Residue replacements in a minibinder against an Impact N-terminal domain-containing protein

The site on this target, an Impact N-terminal domain-containing protein from Bacillota, poses a mixed chemical problem. It is largely helical, with leucine and isoleucine side chains set among asparagines, lysines and an arginine. A binder has to cover the greasy parts while leaving the polar groups access to water or a suitable partner.

Target sequence: MKLIKTNTIEIKKSKFLAYNYTITSQDEVKEILQNLKDEHKKARHIVYAYKLPNTAGKSDDKEPRGTAGLPLYNILELNNKENTLLVVVRYFGGTKLGAGPLTRAYKNAGISVLN

Starting binder, 86 residues: NIIKIIYNLMKVLIEDVKDPEDKKFYKSLLNRQKKYYKRYKKNGKISKKDLKKVKRLFKKFAKHMIKHEGDSEEFFEDYLKALDKQ

Predicted structure:
Amino acid sequence: MKLIKTNTIEIKKSKFLAYNYTITSQDEVKEILQNLKDEHKKARHIVYAYKLPNTAGKSDDKEPRGTAGLPLYNILELNNKENTLLVVVRYFGGTKLGAGPLTRAYKNAGISVLN
Amino acid sequence: NIIKIIYNLMKVLIEDVKDPEDKKFYKSLLNRQKKYYKRYKKNGKISKKDLKKVKRLFKKFAKHMIKHEGDSEEFFEDYLKALDKQ
Repeated sequence: MKLIKTNTIEIKKSKFLAYNYTITSQDEVKEILQNLKDEHKKARHIVYAYKLPNTAGKSDDKEPRGTAGLPLYNILELNNKENTLLVVVRYFGGTKLGAGPLTRAYKNAGISVLN
Repeated sequence: NIIKIIYNLMKVLIEDVKDPEDKKFYKSLLNRQKKYYKRYKKNGKISKKDLKKVKRLFKKFAKHMIKHEGDSEEFFEDYLKALDKQ
């Protein structure tokens, strides 16, 4: 597994920390997510999407359904990415974001690290 | 795949539109897109004729969102590229 790129964006005082990893297995996905959980103990959400040759996965991690993991997964699909994990760690900034703004935030965070 | 992705994106982005006249305009585009999406789902393929109309509707939607909702051109770029390659 290899970290390719990171970036941070801020929207309405919420911080979105994006990570792009090259991965070869679901075990690497689990390891990366556990390491990020340990590093970001106060984060509100650790959202992800990944694609491998024979499997894929995504999670909203308690964001409203379809507003976080799905935008990241669509980035992987539309850009023909394989062996790739996108993770976005969100720290809540005190301002609620609706479904549209959340979709924009996660899409923009993910695309910023895609290369 | 892109036909489903852009239809669902339109649904999500419309929900938070505040201006009722703009929201009515976006909903009209979504309703027109819905029939091509339903045909795509039923047939598993999209005709060249339907694809041309889907592209036009989504480009109009994206252009209006960029102008009036403050979206960036970058946000829509990979959707538009994927549609053009279809």

All structures and binding effects here are predicted by computation, and none comes from an experiment.

At the start, the binder meets the target through I5, V12 and L13 on helix 1, through F75, D78 and Y79 on helix 4, and through loop residues D16 and D71. Each trial makes one replacement in the incumbent, meaning the best design so far, and is judged against it.

1. E74A removes a carboxylate from binder helix 4, where the glutamate only grazes target I111. Computed binding is essentially unchanged, and the starting design remains the incumbent. Alanine makes no lasting target contact, which suggests that the glutamate contributes little here.

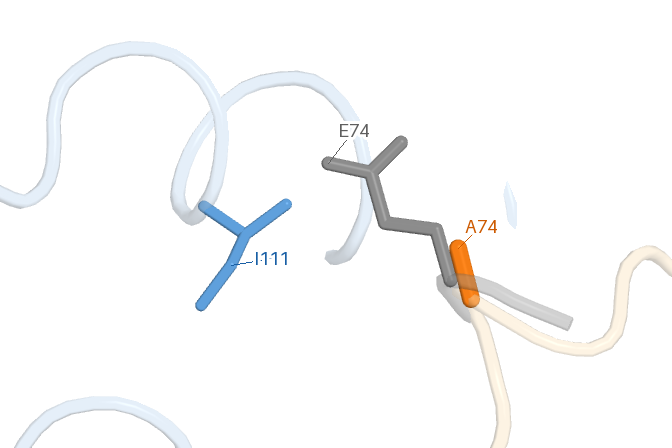
E74A beside target I111, with the old side chain in gray, the new one in orange and the target in blue. Throughout, dashed lines are the polar contacts of just the one model drawn; only those that persist from model to model count as bonds in the text.

2. D22H replaces an aspartate on binder helix 2 that has no stable contact with the target. Predicted binding is stronger, and H22 is carried forward. The histidine makes no stable contact either, while binder D16 loses its packing against target G98 and its hydrogen bond to the backbone of target A99. These contacts do not explain the gain.

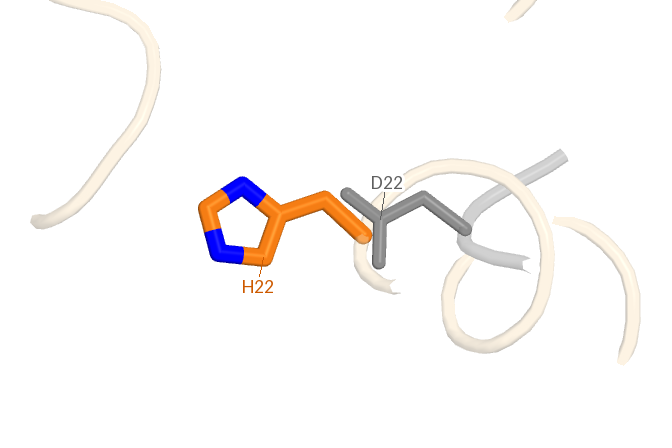
D22H, with no target residue near enough to draw.

3. Q86L puts leucine at the binder's C-terminus, where the glutamine does not engage the target. The calculation favors it, so L86 joins the incumbent. The leucine also finds no regular partner on the target, and the interface offers no evident reason for the improvement.

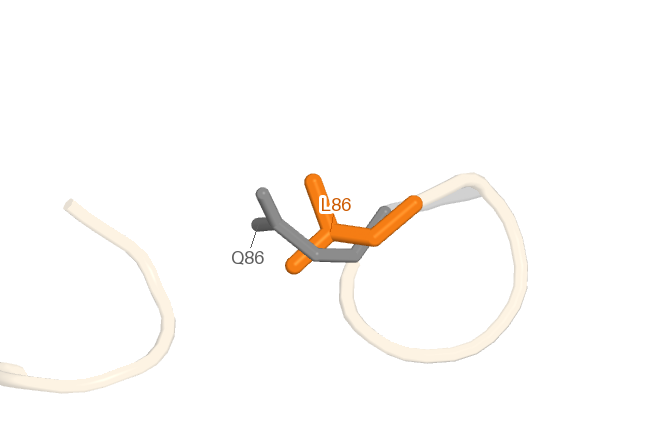
Q86L, with no target residue within drawing range.

4. D78W puts a bulky aromatic on helix 4. The aspartate rests against target L78, hydrogen bonds to target N79 and forms a salt bridge with target K107. The result is a large predicted loss, and D78 stays. The variant cannot be placed confidently on the target. Tryptophan cannot reproduce the charge pairing, and its bulk may also fit poorly where the small carboxylate serves polar partners.

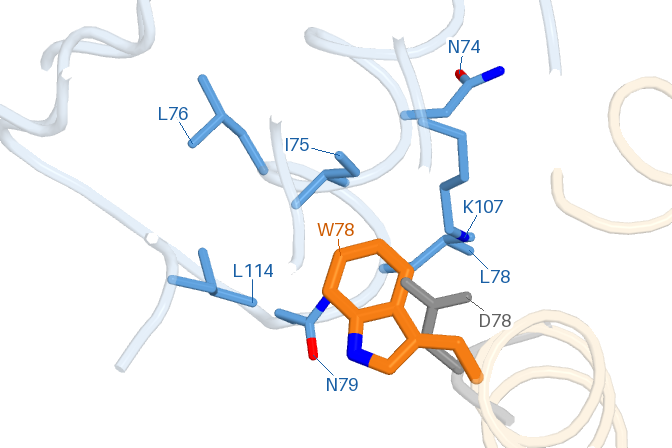
D78W laid onto the earlier design's pose, among target residues including L78, N79 and K107.

5. V12D introduces a charge on helix 1, where valine sits against target A99 and T103. Computed binding goes down sharply, and the replacement is dropped. No reliable bound arrangement emerges. Valine suits the methyl groups of alanine and threonine, whereas aspartate would probably have to shed water there without adequate compensation.

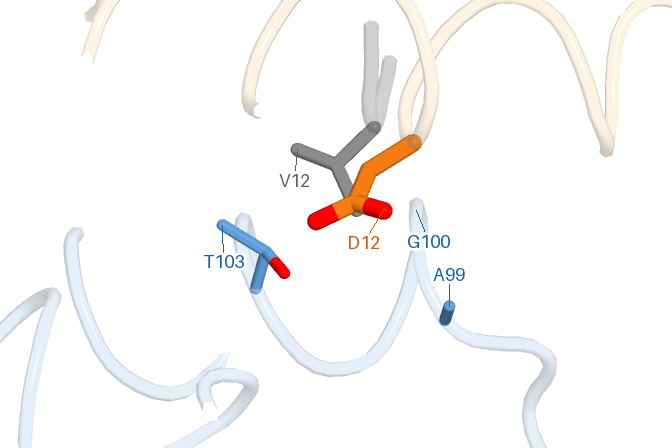
V12D with target A99, G100 and T103.

6. L9F enlarges a helix 1 leucine that only brushes target T103. Predicted binding is weaker, so the incumbent keeps L9. The phenylalanine does reach target K107, and binder I5 and F75 gain packing against target L78 and N108, respectively. Accommodating the ring may carry a cost that these contacts do not reveal, since extra contacts alone do not improve the design.

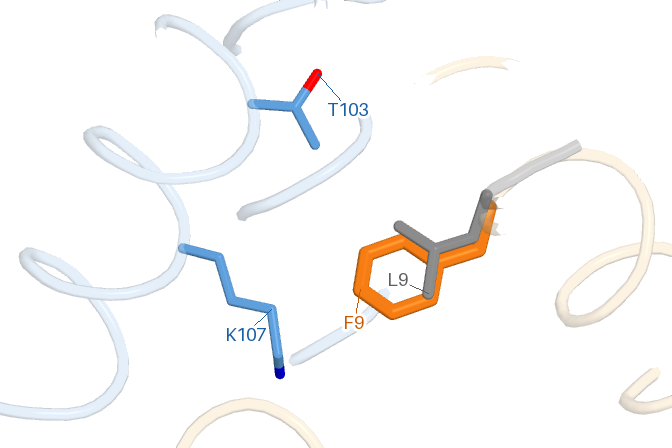
L9F with target T103 and K107.

7. F75L exchanges an aromatic side chain for an aliphatic one on helix 4. The phenylalanine lies against target R104 and K107, and its backbone hydrogen bonds to that lysine. The calculation strongly disfavors the change, and F75 is retained. With leucine, the binder has no dependable placement. A flat ring may suit these long, positively charged side chains in a way that a branched hydrocarbon does not.

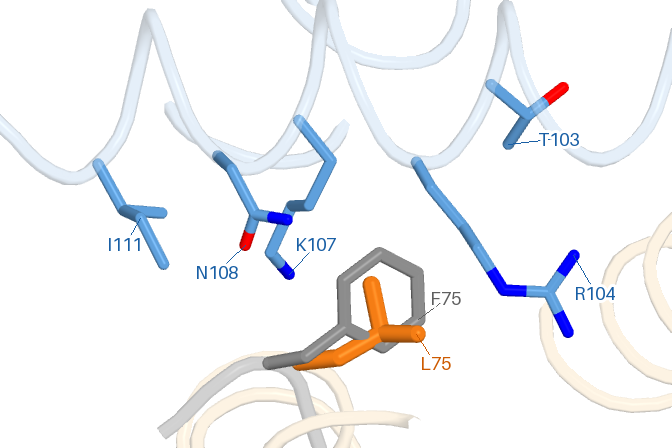
F75L laid onto the earlier design's pose, with target T103, R104, K107, N108 and I111.

8. I5N makes a helix 1 position polar, where the isoleucine presses against target N74. Predicted binding is much weaker, and the incumbent stands. The model no longer settles on a convincing complex. Although two asparagines could hydrogen bond in principle, the nonpolar surface of isoleucine seems more useful here, either at the interface or in supporting the binder's helix.

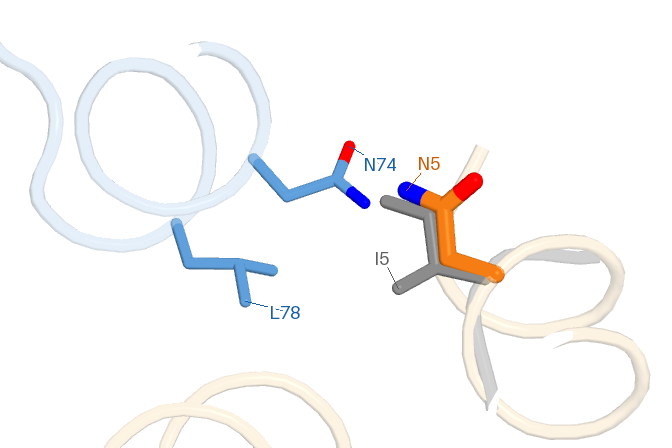
I5N laid onto the earlier design's pose, near target N74 and L78.

9. K85I replaces a lysine at the end of helix 4 that makes glancing contact with target N80. Computed binding goes down, and K85 stays. Isoleucine holds no persistent contact with the target. A flexible, charged residue may suit this edge better than a hydrophobic one, though so faint a contact is thin evidence.

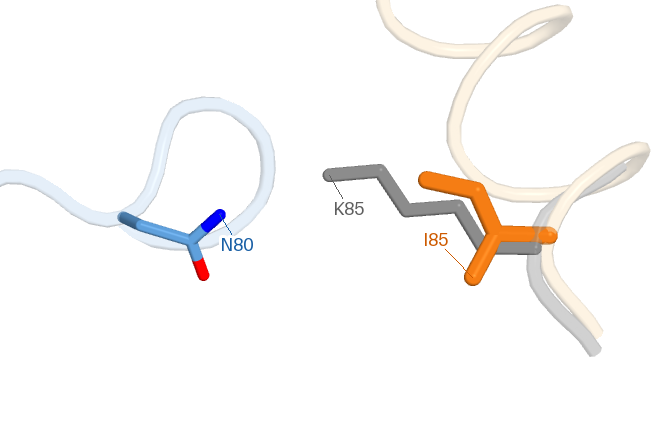
K85I near target N80.

10. L13G removes the helix 1 side chain that leans on target R104. A large predicted loss follows, leaving the incumbent as it is. The variant's position on the target is uncertain. Glycine offers nothing to cover the hydrocarbon part of the arginine and also tends to loosen helices, and either effect could be responsible.

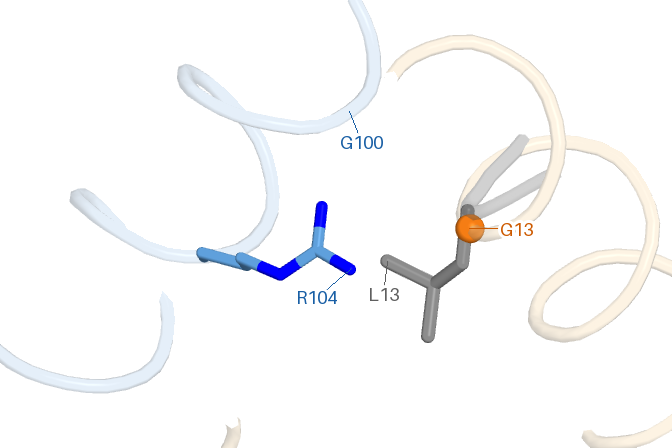
L13G laid onto the earlier design's pose, with target G100 and R104.

11. I2W places a large ring near the start of helix 1, where isoleucine just reaches target L78. Computed binding falls steeply, and I2 is kept. No trustworthy complex is obtained, so there are no new contacts to interpret. One possibility is that the indole has the wrong shape for this end of the interface.

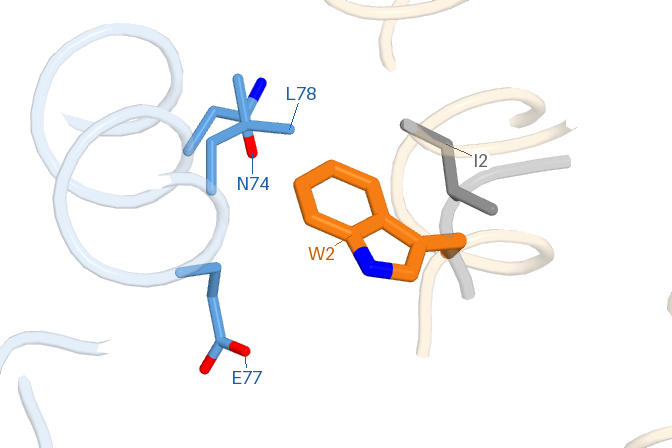
I2W with target N74, E77 and L78.

12. A82N adds an amide to helix 4, where alanine lightly touches target L78. This is a predicted gain, and N82 enters the incumbent. The asparagine packs against target L78 and hydrogen bonds to its backbone, while binder Y79 gains a hydrogen bond to target K107. The longer side chain plausibly helps by reaching a backbone group near the end of a target helix, where such groups often lack partners within the helix.

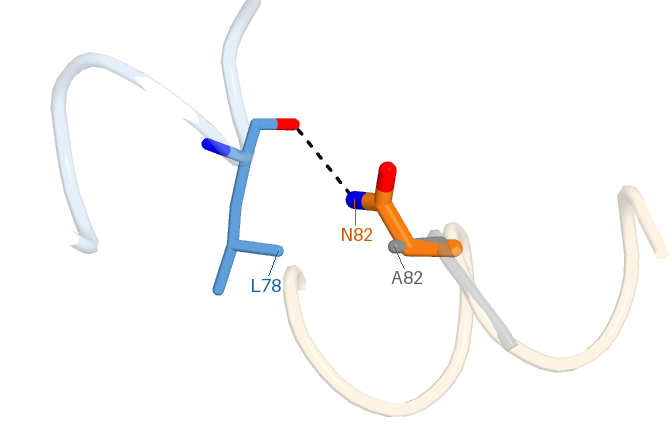
A82N beside target L78.

13. E74R reverses the charge of a helix 4 residue that, in the current incumbent, packs against target I111. Computed binding goes up, and R74 is carried forward. Arginine keeps that packing, although the backbone hydrogen bond from binder F75 to target K107 disappears. Alanine made no real difference in the starting design, so simply removing the acid is an unlikely explanation. The long arginine side chain may cover the isoleucine better, but the contacts do not establish this.

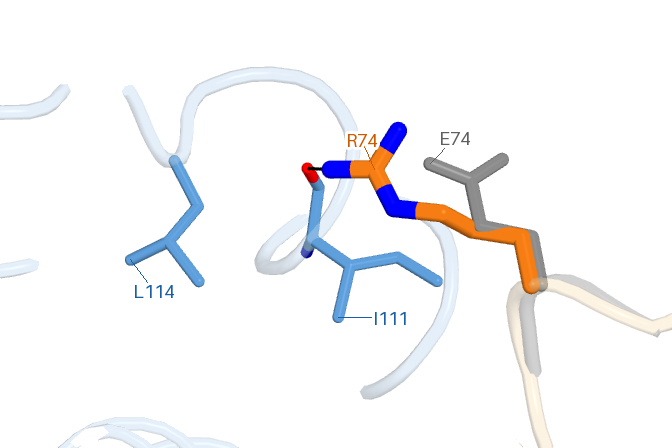
E74R with target I111 and L114.

14. L13S puts a small hydroxyl side chain in place of the helix 1 leucine that contacts target R104. It is heavily disfavored by the calculation and is not adopted. The binder has no well-defined docking position. As with glycine, the likely problem is the loss of nonpolar surface against the arginine.

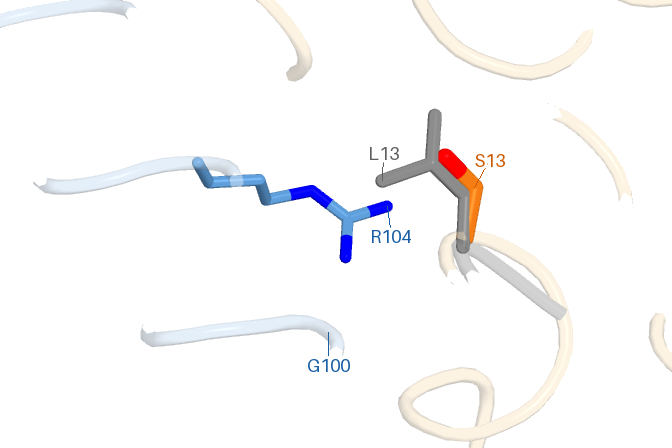
L13S laid onto the earlier design's pose, near target G100 and R104.

15. L13V keeps hydrocarbon at the same contact with target R104, but shortens it. Predicted binding is far weaker, and leucine stays. Here too the bound arrangement is unreliable, so hydrophobicity alone appears insufficient. Valine branches closer to the backbone, reaches less far and is less comfortable in a helix.

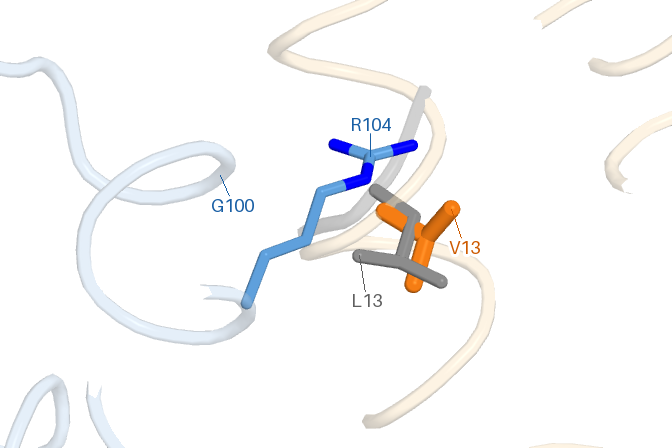
L13V laid onto the earlier design's pose, beside target G100 and R104.

16. L13E offers a negative charge where the leucine lies along target R104. Computed binding drops a long way, and the incumbent is unchanged. A salt bridge is conceivable on paper, but no credible complex supports one. Binder D71 already pairs with that arginine, so another acid probably adds little while sacrificing the leucine's packing.

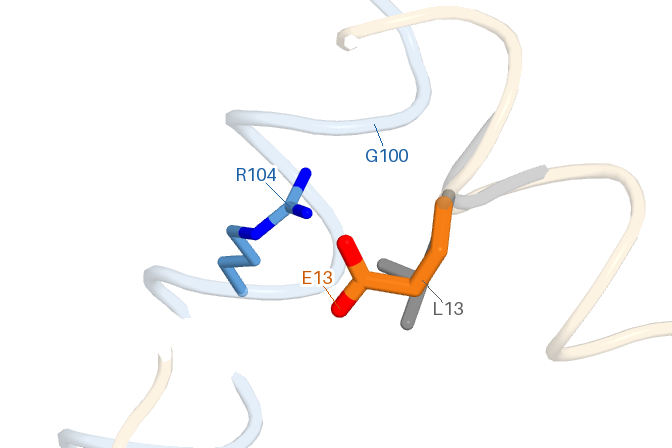
L13E laid onto the earlier design's pose, with target G100 and R104.

17. F75G strips away the helix 4 ring that rests on target R104 and K107. The outcome is a predicted loss, and F75 remains. Glycine makes a backbone hydrogen bond to target K107, but binder D78 loses its salt bridge to that lysine. Binder L9 and L13 gain packing against target K107 and T103, respectively, and binder E69 gains a backbone hydrogen bond to target R104. This rearrangement may partly make up for the missing ring. Leucine did more harm in an earlier incumbent, so the penalty does not simply track lost side-chain volume.

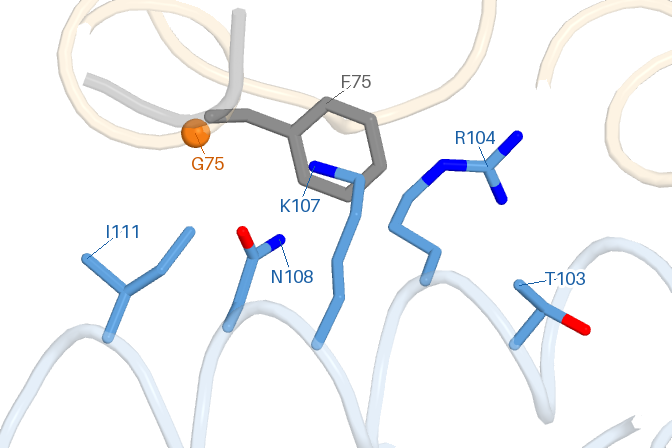
F75G with target T103, R104, K107, N108 and I111.

18. L13D sets a short acid on helix 1 in place of the leucine that meets target R104. The calculation disfavors it by a wide margin, and it is discarded. The binder again lacks a reliable placement. Aspartate has neither the reach nor the nonpolar surface of leucine, and opposite charge apparently cannot substitute for them.

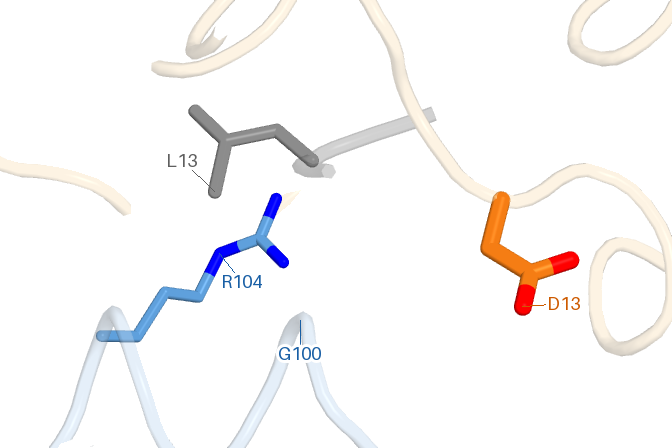
L13D laid onto the earlier design's pose, near target G100 and R104.

19. I2A trims the helix 1 isoleucine that skims target L78. Predicted binding is much weaker, so I2 stays. Alanine has no sustained target contact, although binder I5 gains packing against target L78 and binder F75 recovers its backbone hydrogen bond to target K107. The contacts do not account for so large a loss. Since tryptophan also fares badly, isoleucine may be about the size needed to position this end of the helix.

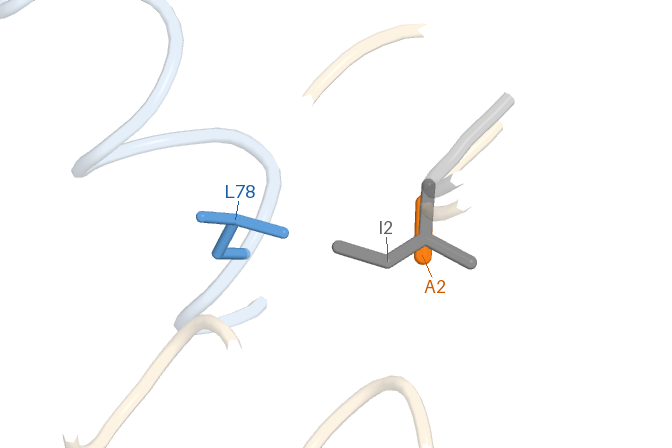
I2A beside target L78.

The best design overall is the incumbent from trial 13, which carries D22H, E74R, A82N and Q86L. Its predicted binding is far stronger than that of the starting design, and its interface is modelled with confidence.

Final binder sequence: NIIKIIYNLMKVLIEDVKDPEHKKFYKSLLNRQKKYYKRYKKNGKISKKDLKKVKRLFKKFAKHMIKHEGDSERFFEDYLKNLDKL

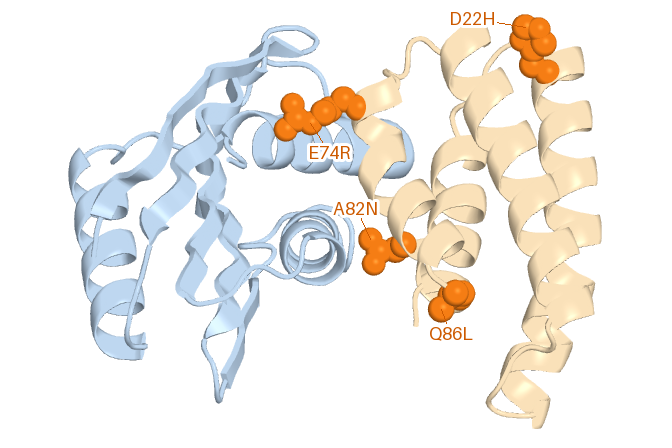
The whole final complex, with the target in pale blue, the binder in pale orange and the side chains that differ from the start as orange spheres.

Against this target, the predictions favor closely fitted aliphatic side chains on binder helix 1: I5 against target N74, V12 against target A99 and T103, and L13 against target R104. The evidence is fullest at position 13, where glycine, serine, valine and both acids all bring large predicted losses. Binder I2, L9 and, on helix 4, K85 are also preferred to the alternatives tried, despite their marginal contacts.

On helix 4, the calculation favors an aromatic ring at position 75 against target R104 and K107, and a small acid at 78 serving target N79 and K107. It also favors an asparagine at 82 that reaches the backbone of target L78, and an arginine at 74 over target I111. Binder H22 and L86 are favored for reasons the contacts leave open.

Other contacts in the final model go untested by replacement. Binder D16 meets target G100 and P101, binder D71 pairs with target R104, and binder Y79 lies against target L78 and K107. Binder K18 sits near the like charge of target K12, with unknown effect.

The predictions argue against putting polar or charged groups at the nonpolar contacts of helix 1, even beside an arginine, against removing the ring at binder position 75, and against adding aromatic bulk at binder positions 2, 9 or 78. They favor keeping the central packing and salt bridges intact while refining the contacts at their edges.